Side-chain recognition between a minibinder and a Bacillales immunity protein

The target is an immunity protein 35 domain-containing protein from Bacillales, possibly a single domain of it, and the starting design is a 70-residue minibinder.

Target sequence: MTRAEYENKIKELGIDLEELNIVIGRKTNVPFSTGCYFEGDNWILYNVDERQNFSIIERGNENQIFKFLYMITMGKIGR

Starting design: GLEGLSEEERRIVERALRRKMRSRGFSEEEIEELVRRFPGEALYRLVVNNLLDERDRNQFRLDIRELARQ

The predicted pose of the binder on its target:
């Protein structure tokens, strides 16, 4: 799943990423955030926990990272 | 997180994390892919921070602390 495919699907489903604490294209330190950004030749999937501890979950190509972000997104809404 | 847990205790936690993913509607195929790709601490953070409400997170953390004390 490319970034564009992910974003189009989120828009189609009417999902508010901000309400889910999902951030695309940048880092944040907001507790309970999950996000991704591009660095070097890889996309980075990360999480910020309740205590603002930043953790890299996975490094990968665009298709891998946005697939996992989509799975997390659907899990958060309970599908 | 999982600091201080033995290999057996970590397997107990992984089984609990799988149960939580299942309760959120993940298929067995999705669970296996996530477990394979995100072992240990990464899987723990993914589930606890994204898939649990506050009550479940607090209970899960207490259960892990109890394991670590043994």
């Amino acid at each position: 799943m490319t970034r564009a495919e992910y974003e189009n699907k989120i828009k189609e489903l009417g999902i508010d990423l901000e309400e889910l604490n999902i951030v695309i294209g940048r880092k944040t330190n907001v507790p309970f955030s999950t996000g991704c950004y591009f660095e070097g030749d890889n996309w980075i999937l990360y999480n910020v926990d309740e205590r603002q501890n930043f953790s890299i979950i996975e490094r990968g190509n665009e298709n891998q990272i946005f697939k996992f972000l989509y799975m997390i997104t659907m899990g958060k809404i309970g599908r | 997180g999982l600091e201080g847990l033995s290999e057996e205790e970590r397997r107990i936690v992984e089984r609990a994390l799988r149960r939580k993913m299942r309760s959120r509607g993940f298929s067995e195929e999705e669970i296996e892919e996530l477990v394979r790709r995100f072992p240990g601490e990464a899987l723990y953070r993914l589930v606890v921070n994204n898939l649990l409400d506050e009550r479940d997170r607090n209970q899960f953390r207490l259960d892990i602390r109890e394991l670590a004390r043994q």

All structures and binding changes described here are predicted by a computational model rather than measured.

The binder sets F26, E30, L34, L46 and L51 against a target helix carrying F68, M71, I72 and G75. Binder R37 and F38 reach from that helix to the target's strands, where binder R45, N49 and N50 form hydrogen bonds. Salt bridges join binder E33, R37 and R61 to target K67, E58 and E50, respectively.

1. L51->D changes a leucine in binder helix 3 that rests on target G75. The mutant is predicted to bind far more loosely than the starting design, and leucine stays. No reliable pose emerges. Glycine exposes the target helix to close packing, which probably suits a hydrocarbon better than a carboxylate that must shed water.

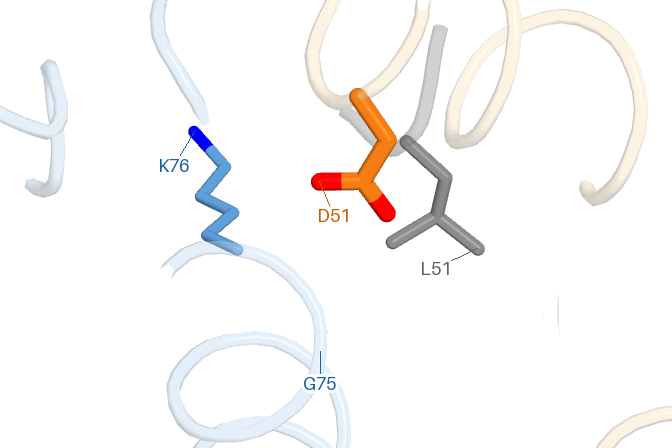
L51->D beside target G75 and K76, with the old side chain gray, the new one orange and target residues blue. Only one of the repeated predictions is pictured each time, with dashes for its possible hydrogen bonds; only those that persist from model to model count as bonds in the text.

2. R37->K alters an arginine in binder helix 2 that lies against target E58 and F68 and pairs with the E58 charge. With lysine, the modelled binder holds the target about as firmly, and arginine is retained. Lysine keeps these contacts, although binder R45 stops packing against target S55. Either positive side chain appears to serve.

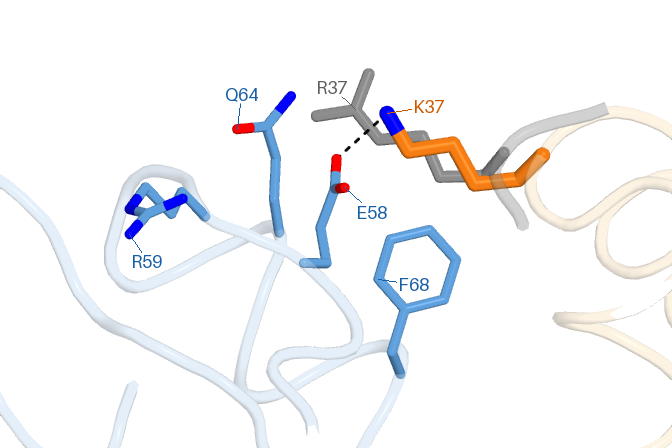
R37->K with target E58, R59, Q64 and F68.

3. L34->M replaces a helix 2 leucine that contacts target F68 and M71. If it goes ahead, the starting design is expected to be far outperformed, so this mutant becomes the best design so far. Methionine lies against target M71, and binder L46 gains contact with target I57. A flexible, unbranched chain may let the nonpolar surfaces settle together, though the contacts hardly explain so large a gain.

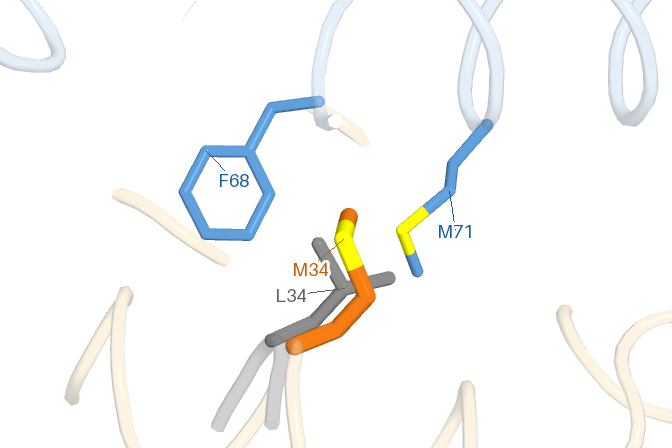
L34->M with target F68 and M71.

4. F26->T changes a binder loop residue that covers target M71 and G75. Predicted binding is much looser than for the best design so far, which keeps phenylalanine. The mutant cannot be placed with confidence. Small, polar threonine probably cannot span the nonpolar patch beneath the ring.

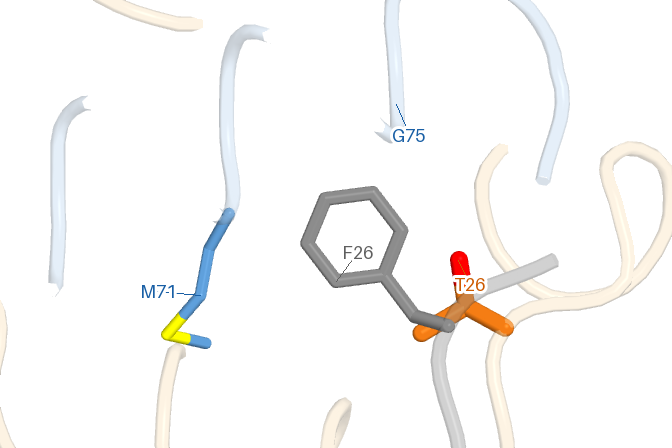
F26->T laid onto the earlier design's pose, with target M71 and G75.

5. G25->Q and L46->E come together. Binder G25, in a loop, grazes target R79, while L46, in helix 3, sits against target I57 and I72. With both mutations, the binder is computed to hold far less firmly, and neither is kept. Its placement is uncertain. A charge between two isoleucines is a plausible cause, but losing a flexible loop glycine may also matter.

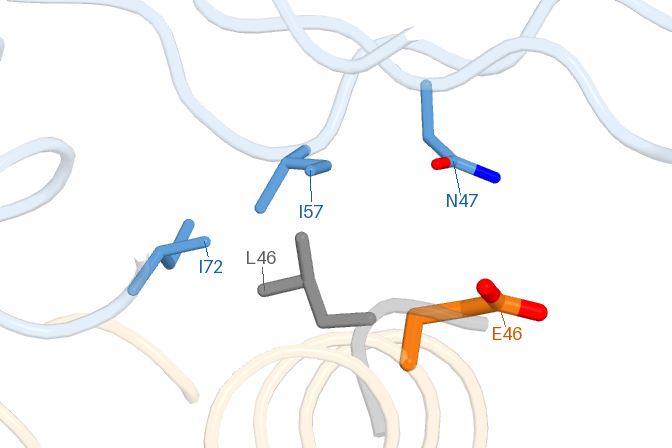
L46->E with target N47, I57 and I72.

6. F38->H exchanges a loop ring that nestles among target L45, I57, E58 and F68. If the exchange is made, the best design so far is predicted to remain much the better binder, so phenylalanine stays. The mutant has no dependable pose. This largely hydrophobic site probably offers little to repay burying histidine's polar nitrogens.

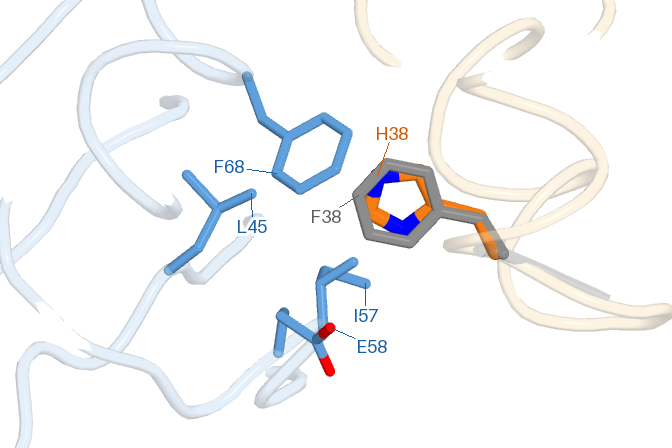
F38->H laid onto the earlier design's pose, with target L45, I57, E58 and F68.

7. E30->Y replaces a helix 2 glutamate that leans on target M71. The mutant is expected to bind far more loosely and is set aside. No clear binding arrangement is found, and the old contact does not explain the loss. The ring may be too bulky, or the negative charge may be useful here.

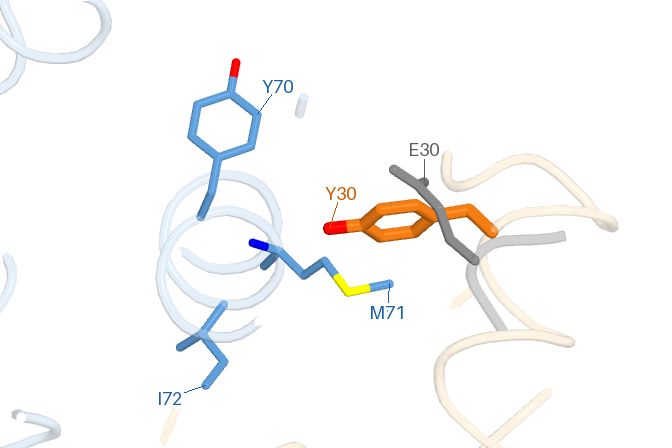
E30->Y with target Y70, M71 and I72.

8. N49->E alters a helix 3 asparagine that touches target F32, N47 and D49 and hydrogen-bonds to N47. With glutamate, the modelled grip is far weaker, and asparagine stays. Glutamate still meets target N47 and D49 but loses the hydrogen bond and the F32 contact, while binder R24 stops packing against target G75. The site seems to need a neutral amide, which can donate as well as accept hydrogen bonds. Repulsion from target D49 may add to the cost.

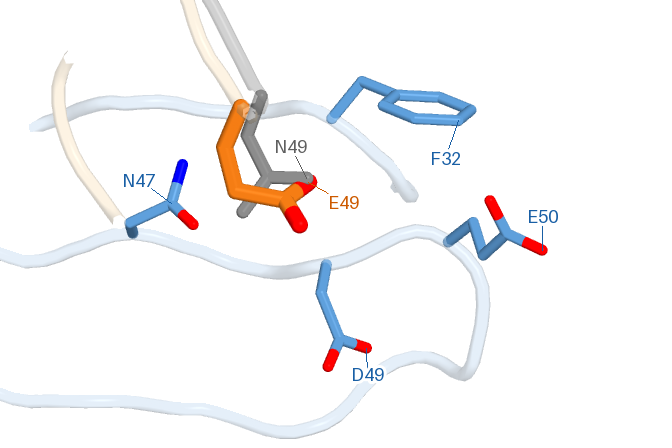
N49->E with target F32, N47, D49 and E50.

9. F38->Y adds a hydroxyl to the loop ring seated among target L45, I57, E58 and F68. If it is added, the best design so far is computed to bind much better than the mutant, so it is not adopted. Tyrosine gains a hydrogen bond to target E58 and keeps the other contacts except L45. As with histidine, a polar group appears to disturb the ring's hydrophobic fit, and the new bond does not compensate.

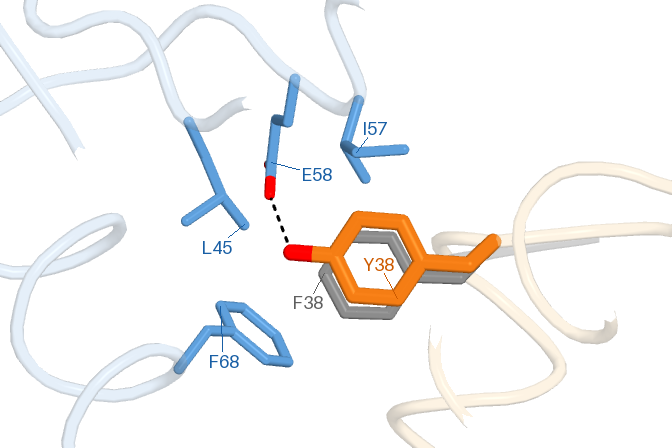
F38->Y with target L45, I57, E58 and F68.

10. N50->V changes a helix 3 residue that hydrogen-bonds to target T34 and K76 and lies against I72 and K76. Much looser binding is predicted, and the mutation is dropped. No trustworthy pose results. Valine's side chain cannot form hydrogen bonds, so it probably removes a polar anchor to both a strand and a helix of the target.

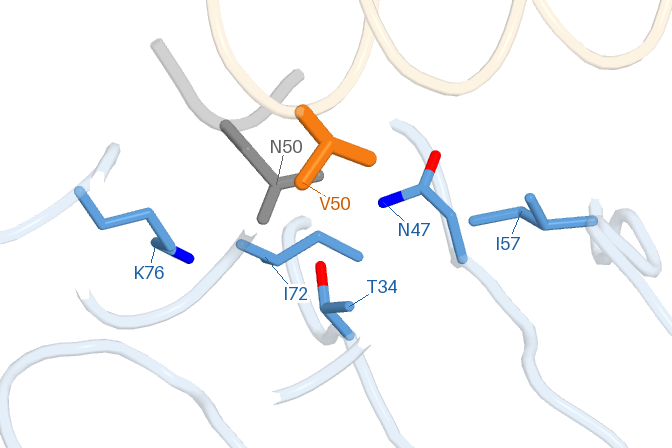
N50->V with target T34, N47, I57, I72 and K76.

11. E33->N replaces a helix 2 glutamate that forms a salt bridge with target K67 and rests on F68. With asparagine, the binder is expected to hold far less firmly, so glutamate remains. The new side chain only brushes target K67, and binder R24 loses its packing against target G75. Both charge and reach probably count at this position.

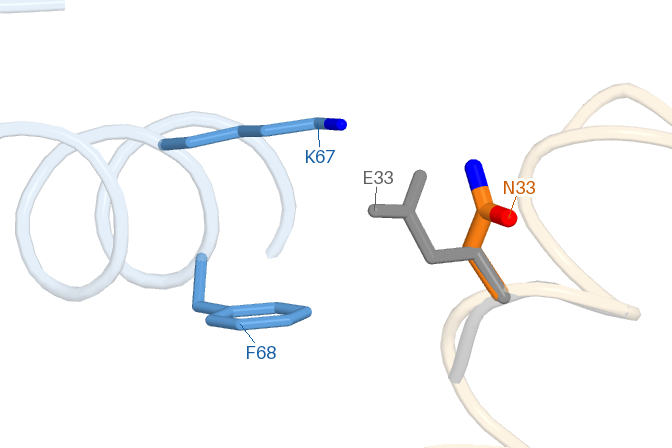
E33->N with target K67 and F68.

12. R24->K is combined with V48->R. Binder R24, in helix 1, touches target G75 and hydrogen-bonds to the backbone of G75 and K76. Binder V48, in helix 3, has no steady target contact. If both go ahead, the best design so far is predicted to be outperformed, and the pair is carried forward. K24 keeps only the G75 packing, while R48 forms a salt bridge with target E50. Binder R45 gains a backbone hydrogen bond to target N47, and binder N49 bonds to the backbone of target V48. These additions plausibly outweigh the lost bonds, but neither mutation is tested alone.

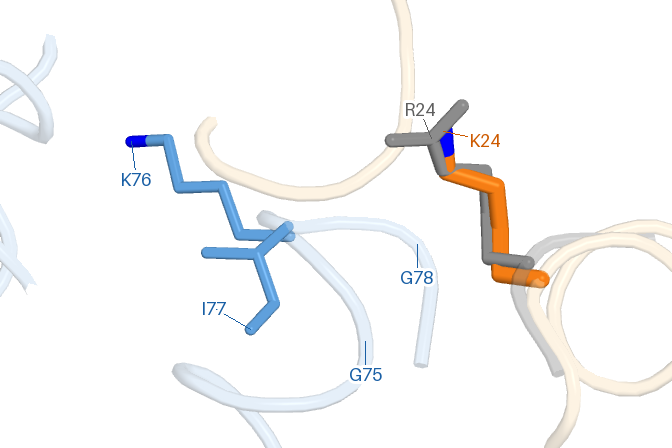
R24->K with target G75, K76, I77 and G78.

13. F26->Q and E33->Q replace the loop ring over target M71 and G75 and the helix 2 glutamate that meets target K67 and F68. Computed binding is far looser than for the best design so far, and both are discarded. The pose is unresolved. Loss of nonpolar cover, loss of the K67 salt bridge, or both could be responsible.

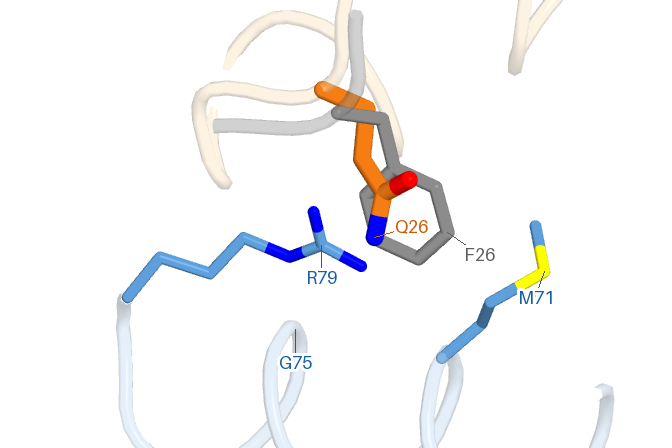
F26->Q laid onto the earlier design's pose, with target M71, G75 and R79.

14. M34->Y accompanies R45->T. Binder M34 now contacts target F68, M71 and I72, while R45, in helix 3, lies along target S55 and I57 and hydrogen-bonds to S55 and N47. With this pair, the modelled binder holds much less firmly, and neither is kept. It finds no convincing placement. A rigid ring may crowd the target helix, and threonine may fall short of target S55, but the effects cannot be separated.

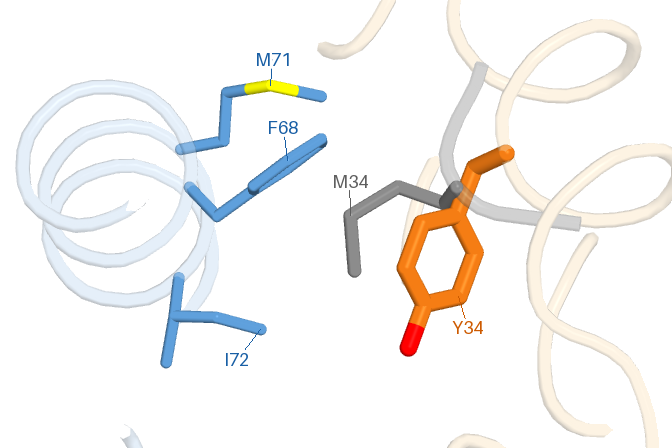
M34->Y laid onto the earlier design's pose, with target F68, M71 and I72.

15. L46->Y and N49->E both alter binder helix 3. L46 touches target I57, while N49 contacts target F32 and hydrogen-bonds to N47 and the backbone of target S33 and V48. If both are made, the best design so far is expected to stay far ahead as a binder, so it stands. The mutant's contacts are uncertain. N49->E was unfavorable alone, so the tyrosine's share is unknown.

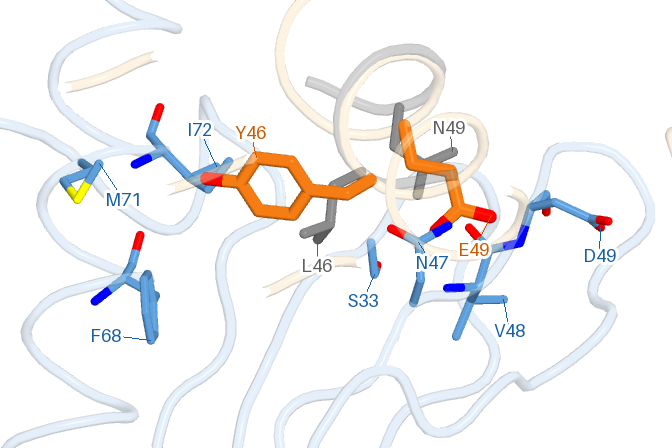
N49->E and L46->Y laid onto the earlier design's pose, with target S33, N47, V48, D49, F68, M71 and I72.

16. N49->K puts lysine in place of the same asparagine, with its hydrogen bonds to target S33, N47 and V48. The mutant is predicted to bind far more loosely, and asparagine stays. No reliable pose is obtained. Since both charges fare poorly beside target D49, the short amide's hydrogen-bonding geometry probably matters more than charge pairing.

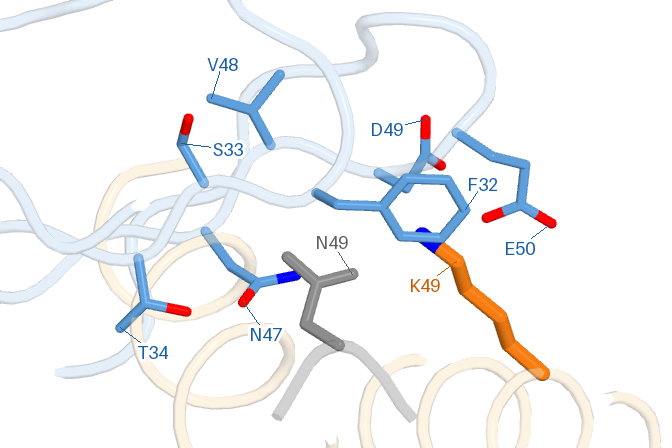
N49->K laid onto the earlier design's pose, with target F32, S33, N47, V48 and D49 among the residues drawn.

The best design overall is mutant 12, which carries L34->M, R24->K and V48->R. It is predicted to bind far better than the starting design, and its interface is modelled with confidence.

Final design: GLEGLSEEERRIVERALRRKMRSKGFSEEEIEEMVRRFPGEALYRLVRNNLLDERDRNQFRLDIRELARQ

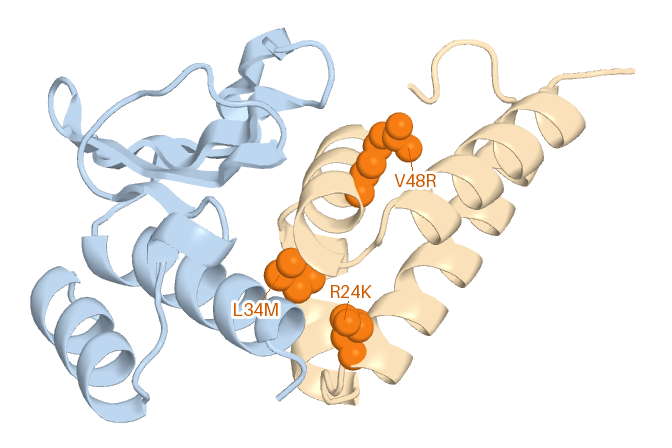
The final complex, with the target pale blue, the binder pale orange and the side chains that differ from the start as orange spheres.

The predictions favor a binder that covers the target's nonpolar surface with well-fitted hydrophobic side chains. On the binder, this means phenylalanine at 26 over target M71 and G75, methionine at 34 against F68, M71 and I72, phenylalanine at 38 beside L45 and I57, and leucine at 51 on G75. Leucine at 46 and arginine at 45 also appear useful, though they are changed only in double mutants.

Among polar contacts, the predictions favor asparagines at binder 49 and 50 for hydrogen bonding, glutamates at 30 and 33 facing target R79 and K67, and arginine or lysine at 37 facing target E58. Arginine at binder 48, opposite target E50, is favored together with lysine at 24. They disfavor polar groups at binder 26, 38 and 51, tyrosine at 30, a short neutral residue at 33, either charge at 49, and valine at 50.